Researcher: How does an antibody grip a surface where long, positively charged arginines and lysines surround a small nonpolar patch of valine and prolines? That is the problem at this site on a bacterial plasmid maintenance system killer protein.

The target sequence is: MIINFADKVTEDIFNGLDSKAARSVPQTIWRTAVRKLDMINAAAEIRDLRVPPANRLEKLKGNLSDFYSIRINDQYRIIFRWNNHNAEDVLITDYH

The starting antibody Fv is: VH: QITLKESGPTLVKPTQTLTLTCTVSGFSLTESDVHWIRQPPGKALEWLGVIDSDDFKYYNAAFMSRLTITKDNSKNQVVLTMNNMDPVDTATYYCARMDDGPIESGYWGQGTLVTVSS VL: DIQMTQSPSSLSASVGDRVTITCKASQDIEGELAWYQQKPGKAPKLLIYDATSRFTGVPDRFSGSGYGTDFTFTISSLQPEDIATYFCQQSYGAVLTFGQGTKLEIK

Computed backbone of the complex, before any changes:
């Protein structure tokens, strides 16, 4: 279950709010982003997010080593911490 | 250069176990998923399953009772095992890296034809 | 499983022609669709991913469009080396599935 979001942008997109903050992310990806966020919110275990394979679930390295990532497309991903069945600091970000 | 190559027997008798090895080069199995796909002669491709960078496995339900995928990261090898082969399992078998990343998707092995007959 | 239905199953065209192949998904798959080229005796090659994006090194004459259930693959000006079977593949579902293919021939 998602406990919190790292920014207002991600929170507004998850809640279906067409706000100025939400529009900083291209509206063309909003439907996919909401679907992937719903998967994170519904997951009981981190391994649930390995399906479908297109999620490309990975644990990040370096200064983001506490974070997991799932893919939206070739430009965007969702990163989050995972603790005891919950997702924390959930953030839509681009690949960099 | 990224390559994948399937190796193993080309002829298998009904009821026997098929074992195929996919040897990869130019990337690490700790960084990419490897899929197994087959193509019966003149028919559509059939996805069999995937093993991911963390050894998570997911199988097509149609095959999961007979199918095992394993890997050895240090040997750059992914292994398909399929039990109780039948003539309908005659196909060209491919391993592929089908990740949706910007440059990493779409690399397939050349395939190996496996014939199942008496 | 998500079924992918391709049309046509075979196609004959002249060099320089515009070629169009369609793929229909049995459910909404958003943009999670790829197009492949397969020449006889060879492995498939990825041409298009995410419905519209050309893979590295793929010529400009190859393009894809569509979203949801209806997808189109286009060769803007057919070349002799484009003789192959073309098929779509969805990655939306847990099980990846493929169209049955379209065999493209010259003339």
């Amino acid at each position: 279950m998602i406990i919190n979001f790292a920014d207002k942008v991600t929170e507004d997109i998850f809640n279906g709010l067409d706000s100025k903050a939400a529009r900083s992310v291209p509206q063309t990806i909003w439907r996919t982003a909401v679907r992937k966020l719903d998967m994170i919110n519904a997951a009981a275990e981190i391994r649930d997010l390995r399906v479908p394979p297109a999620n490309r679930l990975e644990k990040l390295k370096g200064n983001l080593s506490d974070f997991y990532s799932i893919r939206i497309n070739d430009q965007y991903r969702i990163i989050f911490r995972w603790n005891n069945h919950n997702a924390e600091d959930v953030l839509i970000t681009d690949y960099h | 250069q990224i390559t994948l190559k399937e190796s193993g027997p080309t002829l298998v008798k009904p009821t026997q176990t098929l074992t195929l090895t996919c040897t990869v080069s130019g990337f690490s199995l700790t960084e990419s998923d490897v899929h197994w796909i087959r193509q019966p002669p003149g028919k559509a491709l059939e996805w069999l399953g995937v093993i991911d960078s963390d050894d998570f496995k997911y199988y097509n339900a149609a095959f999961m009772s007979r199918l095992t995928i394993t890997k050895d990261n240090s040997k750059n090898q992914v292994v398909l095992t399929m039990n109780n082969m039948d003539p309908v399992d005659t196909a060209t078998y491919y391993c592929a890296r089908m990740d949706d990343g910007p440059i990493e998707s779409g690399y397939w092995g050349q395939g190996t034809l496996v014939t199942v007959s008496s | 499983d998500i079924q992918m239905t391709q049309s046509p199953s075979s196609l004959s065209a002249s060099v320089g022609d515009r070629v169009t192949i369609t793929c229909k998904a049995s459910q909404d798959i958003e943009g999670e669709l790829a197009w492949y080229q397969q020449k006889p005796g060879k492995a498939p090659k990825l041409l298009i991913y995410d419905a519209t994006s050309r893979f590295t090194g793929v010529p400009d004459r190859f393009s894809g469009s569509g979203y949801g259930t209806d997808f189109t693959f286009t060769i803007s000006s057919l070349q002799p080396e484009d003789i192959a079977t073309y098929f779509c593949q969805q990655s939306y579902g847990a099980v990846l599935t493929f169209g049955q293919g379209t065999k493209l021939e010259i003339k």

Modeller: Every structure and outcome here is computed, and none is confirmed by experiment. H: and L: mark the binder's heavy and light chains, each numbered sequentially rather than by an antibody scheme. Residues without a prefix belong to the target.

Researcher: Does changing H:aspartate 33 to phenylalanine and H:phenylalanine 56 to tyrosine hurt binding?

Modeller: No, it is predicted to help, and this variant becomes the running best. In CDR-H1, H:Asp33 has no stable partner, whereas H:Phe33 lies against Arg56, plausibly because an aromatic face suits arginine's flat, charged end. In CDR-H2, H:Tyr56 keeps the old ring's contact with Arg50 but not Val51. Elsewhere, H:Trp47 meets Pro53 and L:Glu30 pairs with Arg31, while H:Asp54 loses Arg50. Neither replacement can take sole credit.

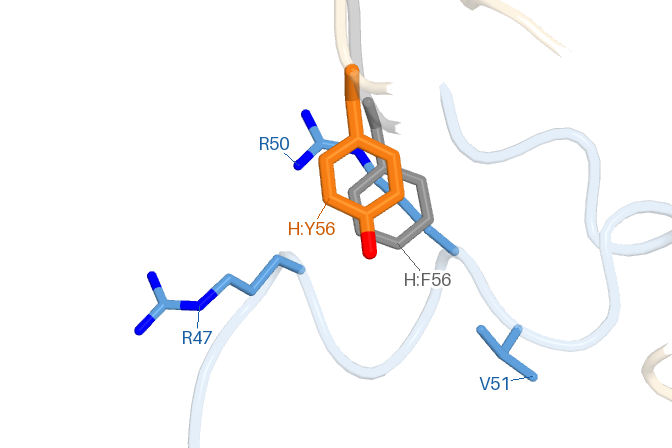
H:phenylalanine 56 to tyrosine, with the old side chain gray, the new one orange, and target Arg47, Arg50 and Val51 blue. Throughout, dashed lines are the polar contacts of just the one model drawn; the text counts only contacts that most of the models share.

Researcher: Assess whether H:glutamate 31 to isoleucine, L:aspartate 50 to glutamate and L:tyrosine 92 to aspartate together damage binding.

Modeller: They do; predicted binding suffers badly. In the running best, H:Glu31 forms a salt bridge with Lys61, L:Asp50 pairs with Arg71 and hydrogen-bonds to the backbone of Asp74, and L:Tyr92 rests on Arg35. The variant cannot be placed reliably, so which disruption matters is unclear.

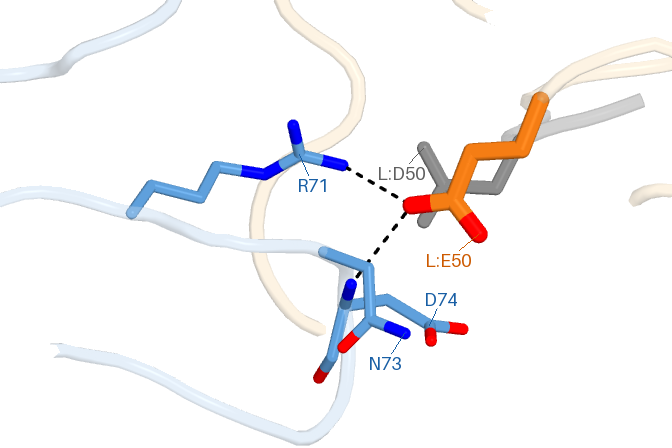
L:aspartate 50 to glutamate, beside target Arg71, Asn73 and Asp74.

Researcher: What's the likely effect of H:tyrosine 58 to leucine with L:glycine 93 to phenylalanine?

Modeller: Likely a large loss in binding. H:Tyr58 covers Val51 and Pro53, while L:Gly93 in CDR-L3 grazes Pro52 and Pro53. Leucine may cover this patch poorly, or phenylalanine may crowd it, but there is no trustworthy pose to tell us.

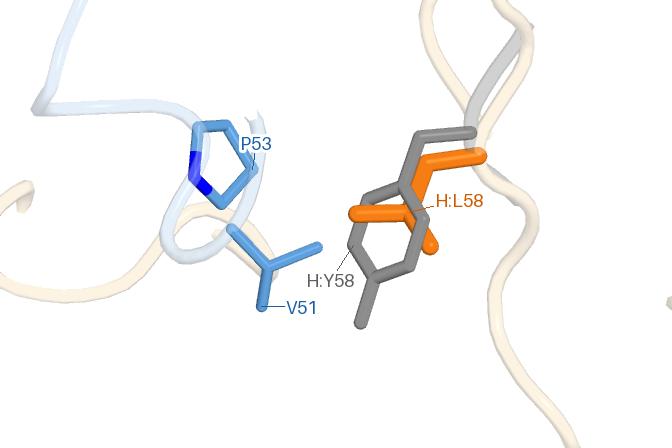
H:tyrosine 58 to leucine, overlaid on the earlier pose beside target Val51 and Pro53.

Researcher: I need a binder at least as good as the running best. Does L:glycine 93 to methionine clear that bar?

Modeller: No, it is predicted to fall far short. This replacement alone leaves the binder without a dependable pose. Glycine's light touch on Pro52 and Pro53 may mean there is no room for a side chain.

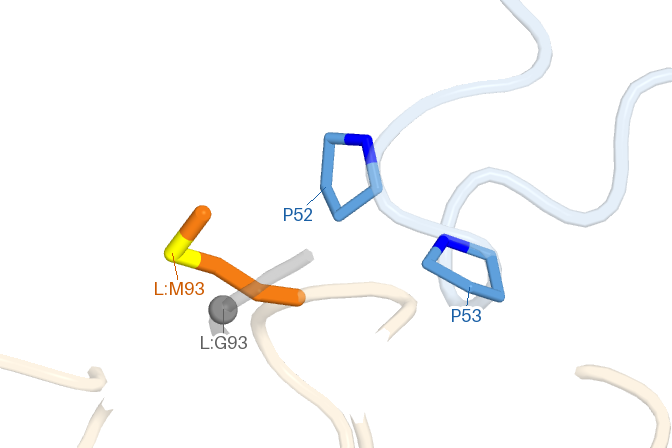
L:glycine 93 to methionine, overlaid on the earlier pose beside target Pro52 and Pro53.

Researcher: Is the variant with H:tyrosine 56 to tryptophan and L:glutamate 30 to tyrosine a stronger binder?

Modeller: No, it is modelled as much weaker, with its placement uncertain. L:Glu30 in CDR-L1 bridges to Arg31 and Arg35 and hydrogen-bonds to Thr32, and a neutral tyrosine cannot supply that charge pairing. Tryptophan may also fit Arg50 less well than H:Tyr56 does.

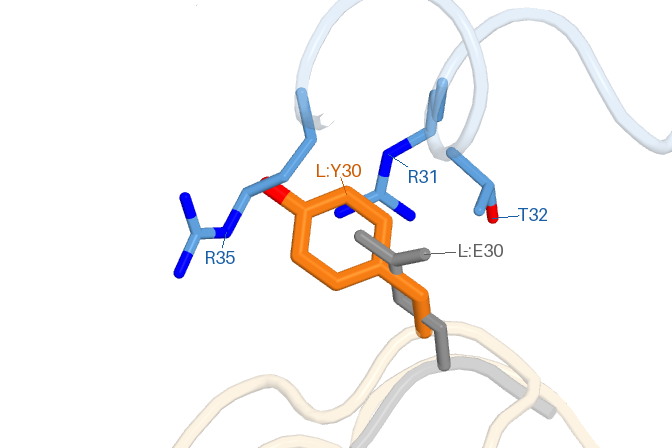
L:glutamate 30 to tyrosine, near target Arg31, Thr32 and Arg35.

Researcher: Say we engineer L:aspartate 28 to lysine into the binder. Gain, loss, or no real change?

Modeller: A large predicted loss. L:Asp28 in CDR-L1 forms a salt bridge with Arg31, and with lysine no convincing complex emerges. Reversing the charge probably turns attraction to this basic helix into repulsion.

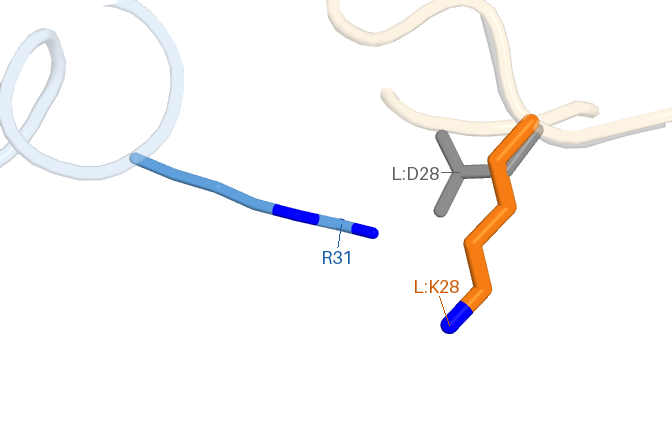
L:aspartate 28 to lysine, overlaid on the earlier pose beside target Arg31.

Researcher: Does combining H:glutamate 31 to lysine, H:proline 102 to threonine and L:alanine 94 to threonine hurt binding?

Modeller: Yes, it hurts predicted binding. H:Lys31 gives up the Lys61 salt bridge and only brushes Arg56. In CDR-H3, H:Thr102 trades proline's packing against Tyr95 for faint contact with Arg56 and Arg71. L:Thr94 sits more firmly on Val51 than alanine does, and H:Asp54 regains Arg50, but L:Glu30 loses Arg31. The losses seem to outweigh the gains.

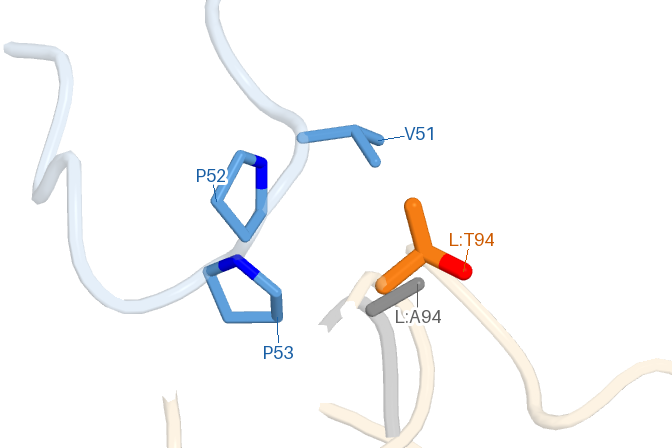
L:alanine 94 to threonine, beside target Val51, Pro52 and Pro53.

Researcher: Assess whether L:glycine 93 to asparagine damages binding.

Modeller: It does; computed binding drops sharply, and the pose is unreliable. A modest polar residue thus fares like methionine beside Pro52 and Pro53. That suggests a need for glycine's small size or its unusual backbone freedom.

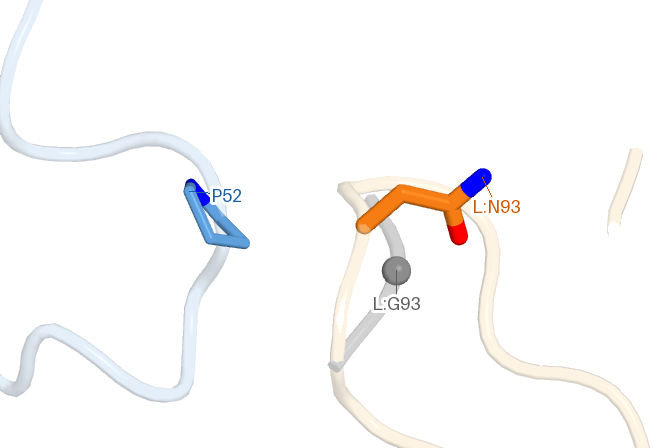
L:glycine 93 to asparagine, next to target Pro52.

Researcher: What's the likely effect of H:phenylalanine 33 to methionine, H:tyrosine 58 to tryptophan and L:tyrosine 49 to phenylalanine?

Modeller: Likely a loss in binding. H:Met33 only skims Pro53 and Arg56, and H:Trp58 holds Val51 but lets go of Pro53. In the framework, L:Phe49 still touches Asp74 but lacks the hydroxyl that hydrogen-bonds to it. Any of these could contribute, and added Arg50 contacts from H:Asp52 and H:Asp54 do not compensate.

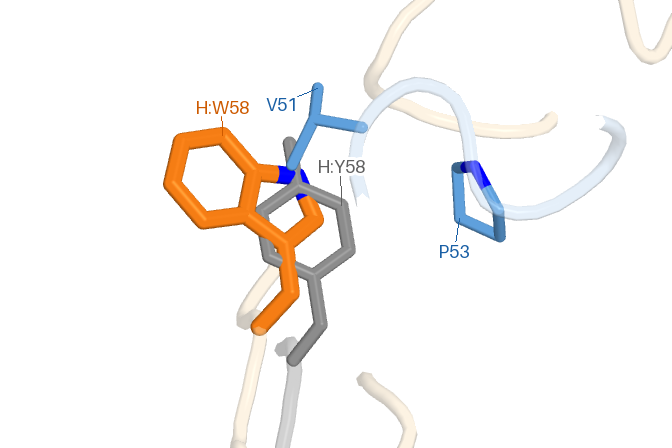
H:tyrosine 58 to tryptophan, beside target Val51 and Pro53.

Researcher: Does a variant with H:phenylalanine 33 to aspartate, H:proline 102 to threonine and L:glutamate 30 to aspartate at least match the running best?

Modeller: No, it falls far short in the prediction. It removes the ring on Arg56 and the proline on Tyr95, and shortens the acid reaching Arg31, Thr32 and Arg35. No reliable structure results, and the three effects cannot be separated.

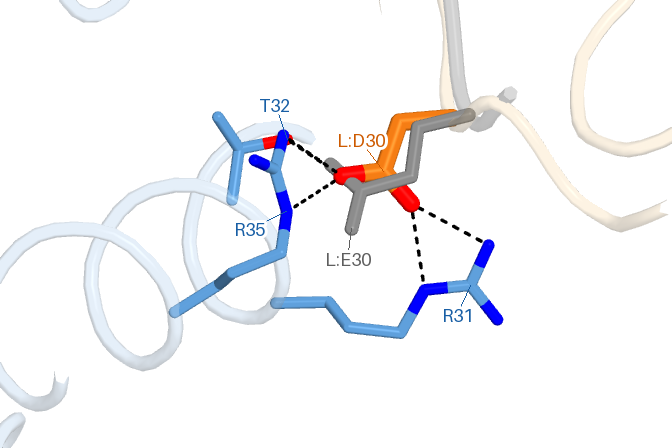
L:glutamate 30 to aspartate, near target Arg31, Thr32 and Arg35.

Researcher: Do H:phenylalanine 33 to asparagine and L:tyrosine 92 to serine make a stronger binder?

Modeller: No, the expected binding is far weaker, with no settled pose. Both replacements put a small polar group where a ring lies against an arginine, Arg56 and Arg35 respectively. Losing that broad contact at either position is a plausible cause.

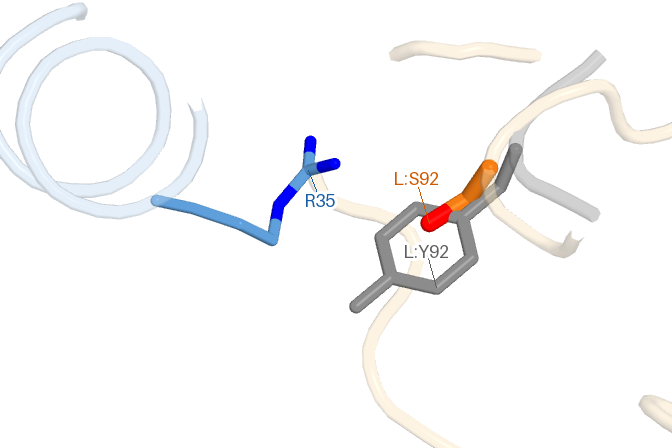
L:tyrosine 92 to serine, next to target Arg35.

Researcher: Say we introduce H:aspartate 99 to threonine, L:glutamate 32 to methionine and L:alanine 94 to serine. Gain, loss, or no real change?

Modeller: A predicted gain, and all three enter the running best. H:Asp99 in CDR-H3 pairs with Arg56, and L:Glu32 in CDR-L1 with Arg35 and Lys36. Their successors touch those partners only lightly, with methionine also brushing Ala54. L:Ser94 grazes Val51, Pro52 and Pro53 as alanine does. Salt bridges from L:Glu30 to Arg31 and L:Asp50 to Arg71 vanish too. The contacts do not explain the gain, though in general a salt bridge may not repay the cost of stripping water from its charges.

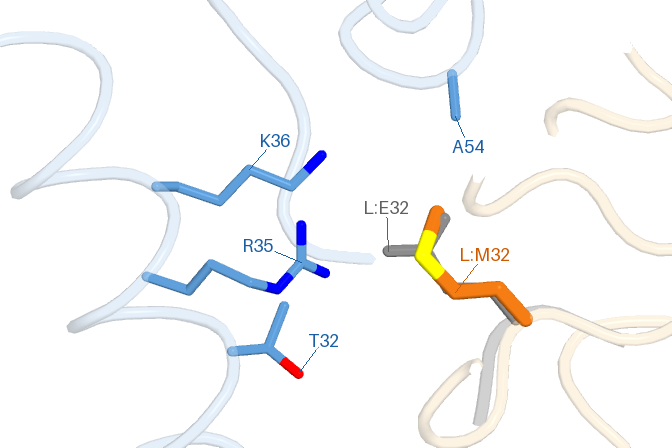
L:glutamate 32 to methionine, among target Thr32, Arg35, Lys36 and Ala54.

Researcher: Do H:phenylalanine 33 to glutamate, H:isoleucine 103 to tryptophan and L:serine 94 to valine hurt binding?

Modeller: Yes, they hurt modelled binding severely. In the running best, H:Phe33 lies against Arg56 and Glu58, H:Ile103 in CDR-H3 meets Ala54, and L:Ser94 borders the nonpolar patch. An acid might repel Glu58, and the other replacements might crowd the interface, but the variant's pose is too uncertain to say.

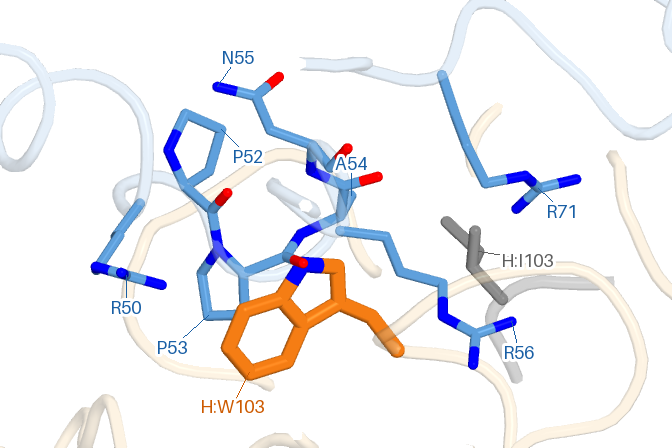
H:isoleucine 103 to tryptophan, overlaid on the earlier pose near target Pro53, Ala54, Arg56 and Arg71.

Researcher: Assess whether L:tyrosine 92 to phenylalanine damages binding.

Modeller: It doesn't; predicted binding is about the same. Either ring rests against Arg35, so the hydroxyl appears dispensable. The running best keeps tyrosine.

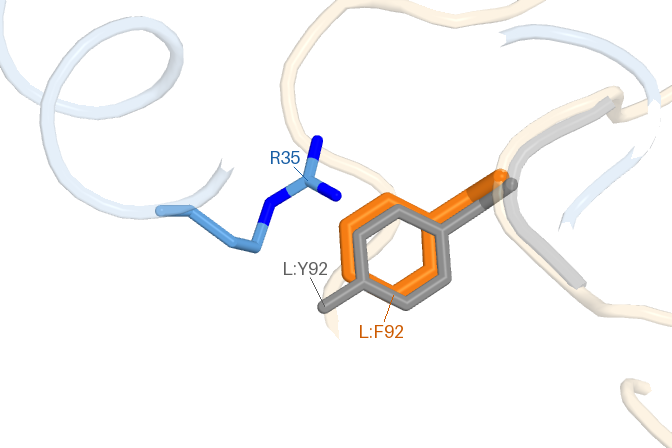
L:tyrosine 92 to phenylalanine, next to target Arg35.

Researcher: What's the likely effect of H:phenylalanine 33 to aspartate alone?

Modeller: Likely a large loss in binding. Aspartate keeps neither of the ring's contacts with Arg56 and Glu58, and H:Tyr58 slips off Pro53, although H:Asp54 regains its bridge to Arg50. This isolates the value of H:Phe33. An acid might seem a natural partner for Arg56, but aromatic packing appears to serve better here.

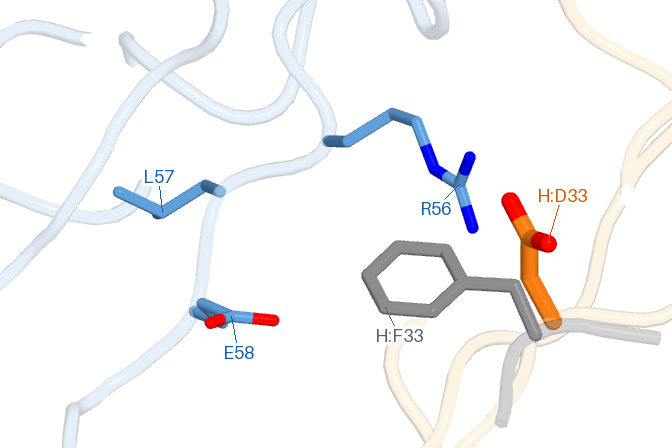
H:phenylalanine 33 to aspartate, beside target Arg56, Leu57 and Glu58.

Researcher: The bar is still the running best. Does H:isoleucine 103 to glycine with L:glutamate 30 to aspartate clear it?

Modeller: No, it is computed to fall short. Glycine retains little of isoleucine's contact with Ala54, though H:Pro102 now meets Ala54 and Asn73. L:Asp30 keeps the Thr32 hydrogen bond and Arg35 salt bridge and adds a bridge to Arg31, but loses glutamate's packing against Thr32 and Arg35. Reduced packing at either position could be responsible.

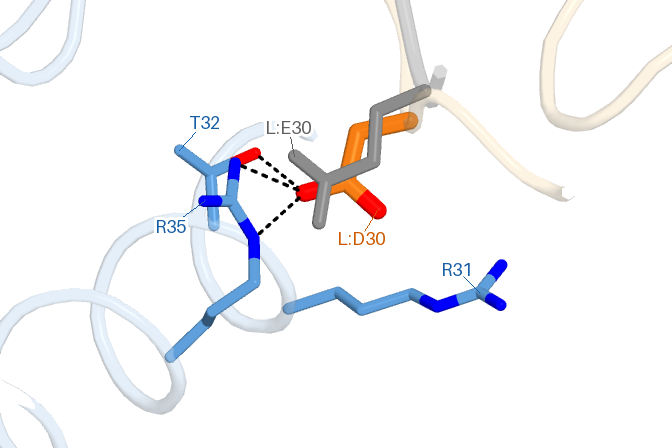
L:glutamate 30 to aspartate, beside target Arg31, Thr32 and Arg35.

Researcher: Is the H:lysine 57 to alanine variant a stronger binder?

Modeller: Yes, it is predicted to be stronger and becomes the running best. Neither residue at this CDR-H2 position touches the target consistently, so contacts offer no explanation. Removing a positive charge may ease longer-range repulsion from the basic site.

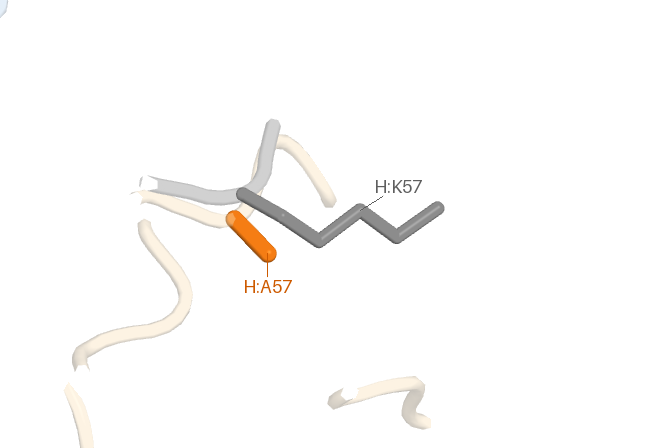
H:lysine 57 to alanine, with no target residue close enough to draw.

Researcher: Say we change H:tyrosine 58 to tryptophan and H:isoleucine 103 to glutamate. Gain, loss, or no real change?

Modeller: A predicted loss. H:Trp58 again keeps Val51 but misses Pro53, and H:Glu103 finds no lasting partner where isoleucine lightly touches Asn73. Both H:Trp58 variants hint that tyrosine fits the patch better, but neither tests that alone.

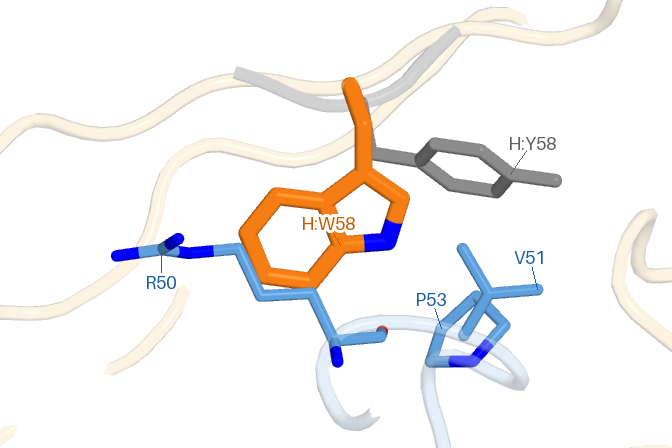
H:tyrosine 58 to tryptophan, near target Arg50, Val51 and Pro53.

Researcher: Which design is best overall?

Modeller: The one carrying H:Phe33, H:Tyr56, H:Ala57, H:Thr99, L:Met32 and L:Ser94. Its interface is confidently modelled, and its predicted binding is far better than the starting design's.

Its sequence is: VH: QITLKESGPTLVKPTQTLTLTCTVSGFSLTESFVHWIRQPPGKALEWLGVIDSDDYAYYNAAFMSRLTITKDNSKNQVVLTMNNMDPVDTATYYCARMTDGPIESGYWGQGTLVTVSS VL: DIQMTQSPSSLSASVGDRVTITCKASQDIEGMLAWYQQKPGKAPKLLIYDATSRFTGVPDRFSGSGYGTDFTFTISSLQPEDIATYFCQQSYGSVLTFGQGTKLEIK

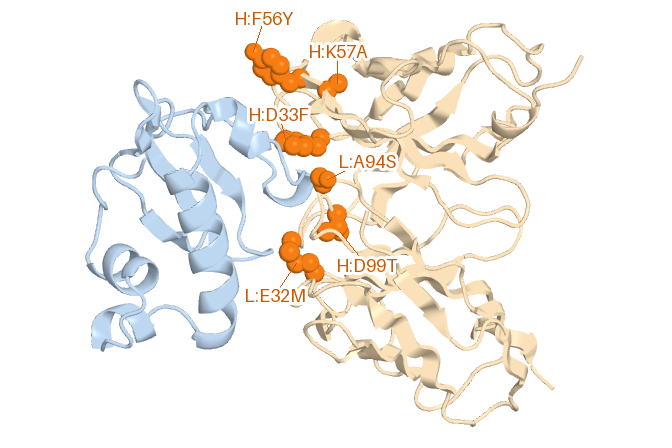
The whole final complex, with the target pale blue, the binder pale orange, and side chains that differ from the start as orange spheres.

Researcher: What does this target want from a binder?

Modeller: The predictions favor aromatic rings against its arginines: H:Phe33 on Arg56, which has the clearest support, H:Tyr56 on Arg50, and either L:Tyr92 or L:Phe92 on Arg35. H:Tyr58 and H:Trp47 cover the nonpolar patch, with L:Gly93 alongside, and L:Tyr49 hydrogen-bonds to Asp74.

They also favor acids in particular places. The best design pairs L:Asp28 with Arg31, L:Glu30 with Arg35 and H:Asp52 with Arg50. Yet more salt bridges are not always better, since neutral H:Thr99 and L:Met32 are favored as a set with L:Ser94.

The clearest things to avoid are a side chain in place of L:Gly93, aspartate in place of H:Phe33, and lysine in place of L:Asp28 or H:Ala57. Less certainly, because those replacements come only in combinations, the predictions favor leaving H:Tyr58, H:Pro102, H:Ile103 and L:Glu30 as they are.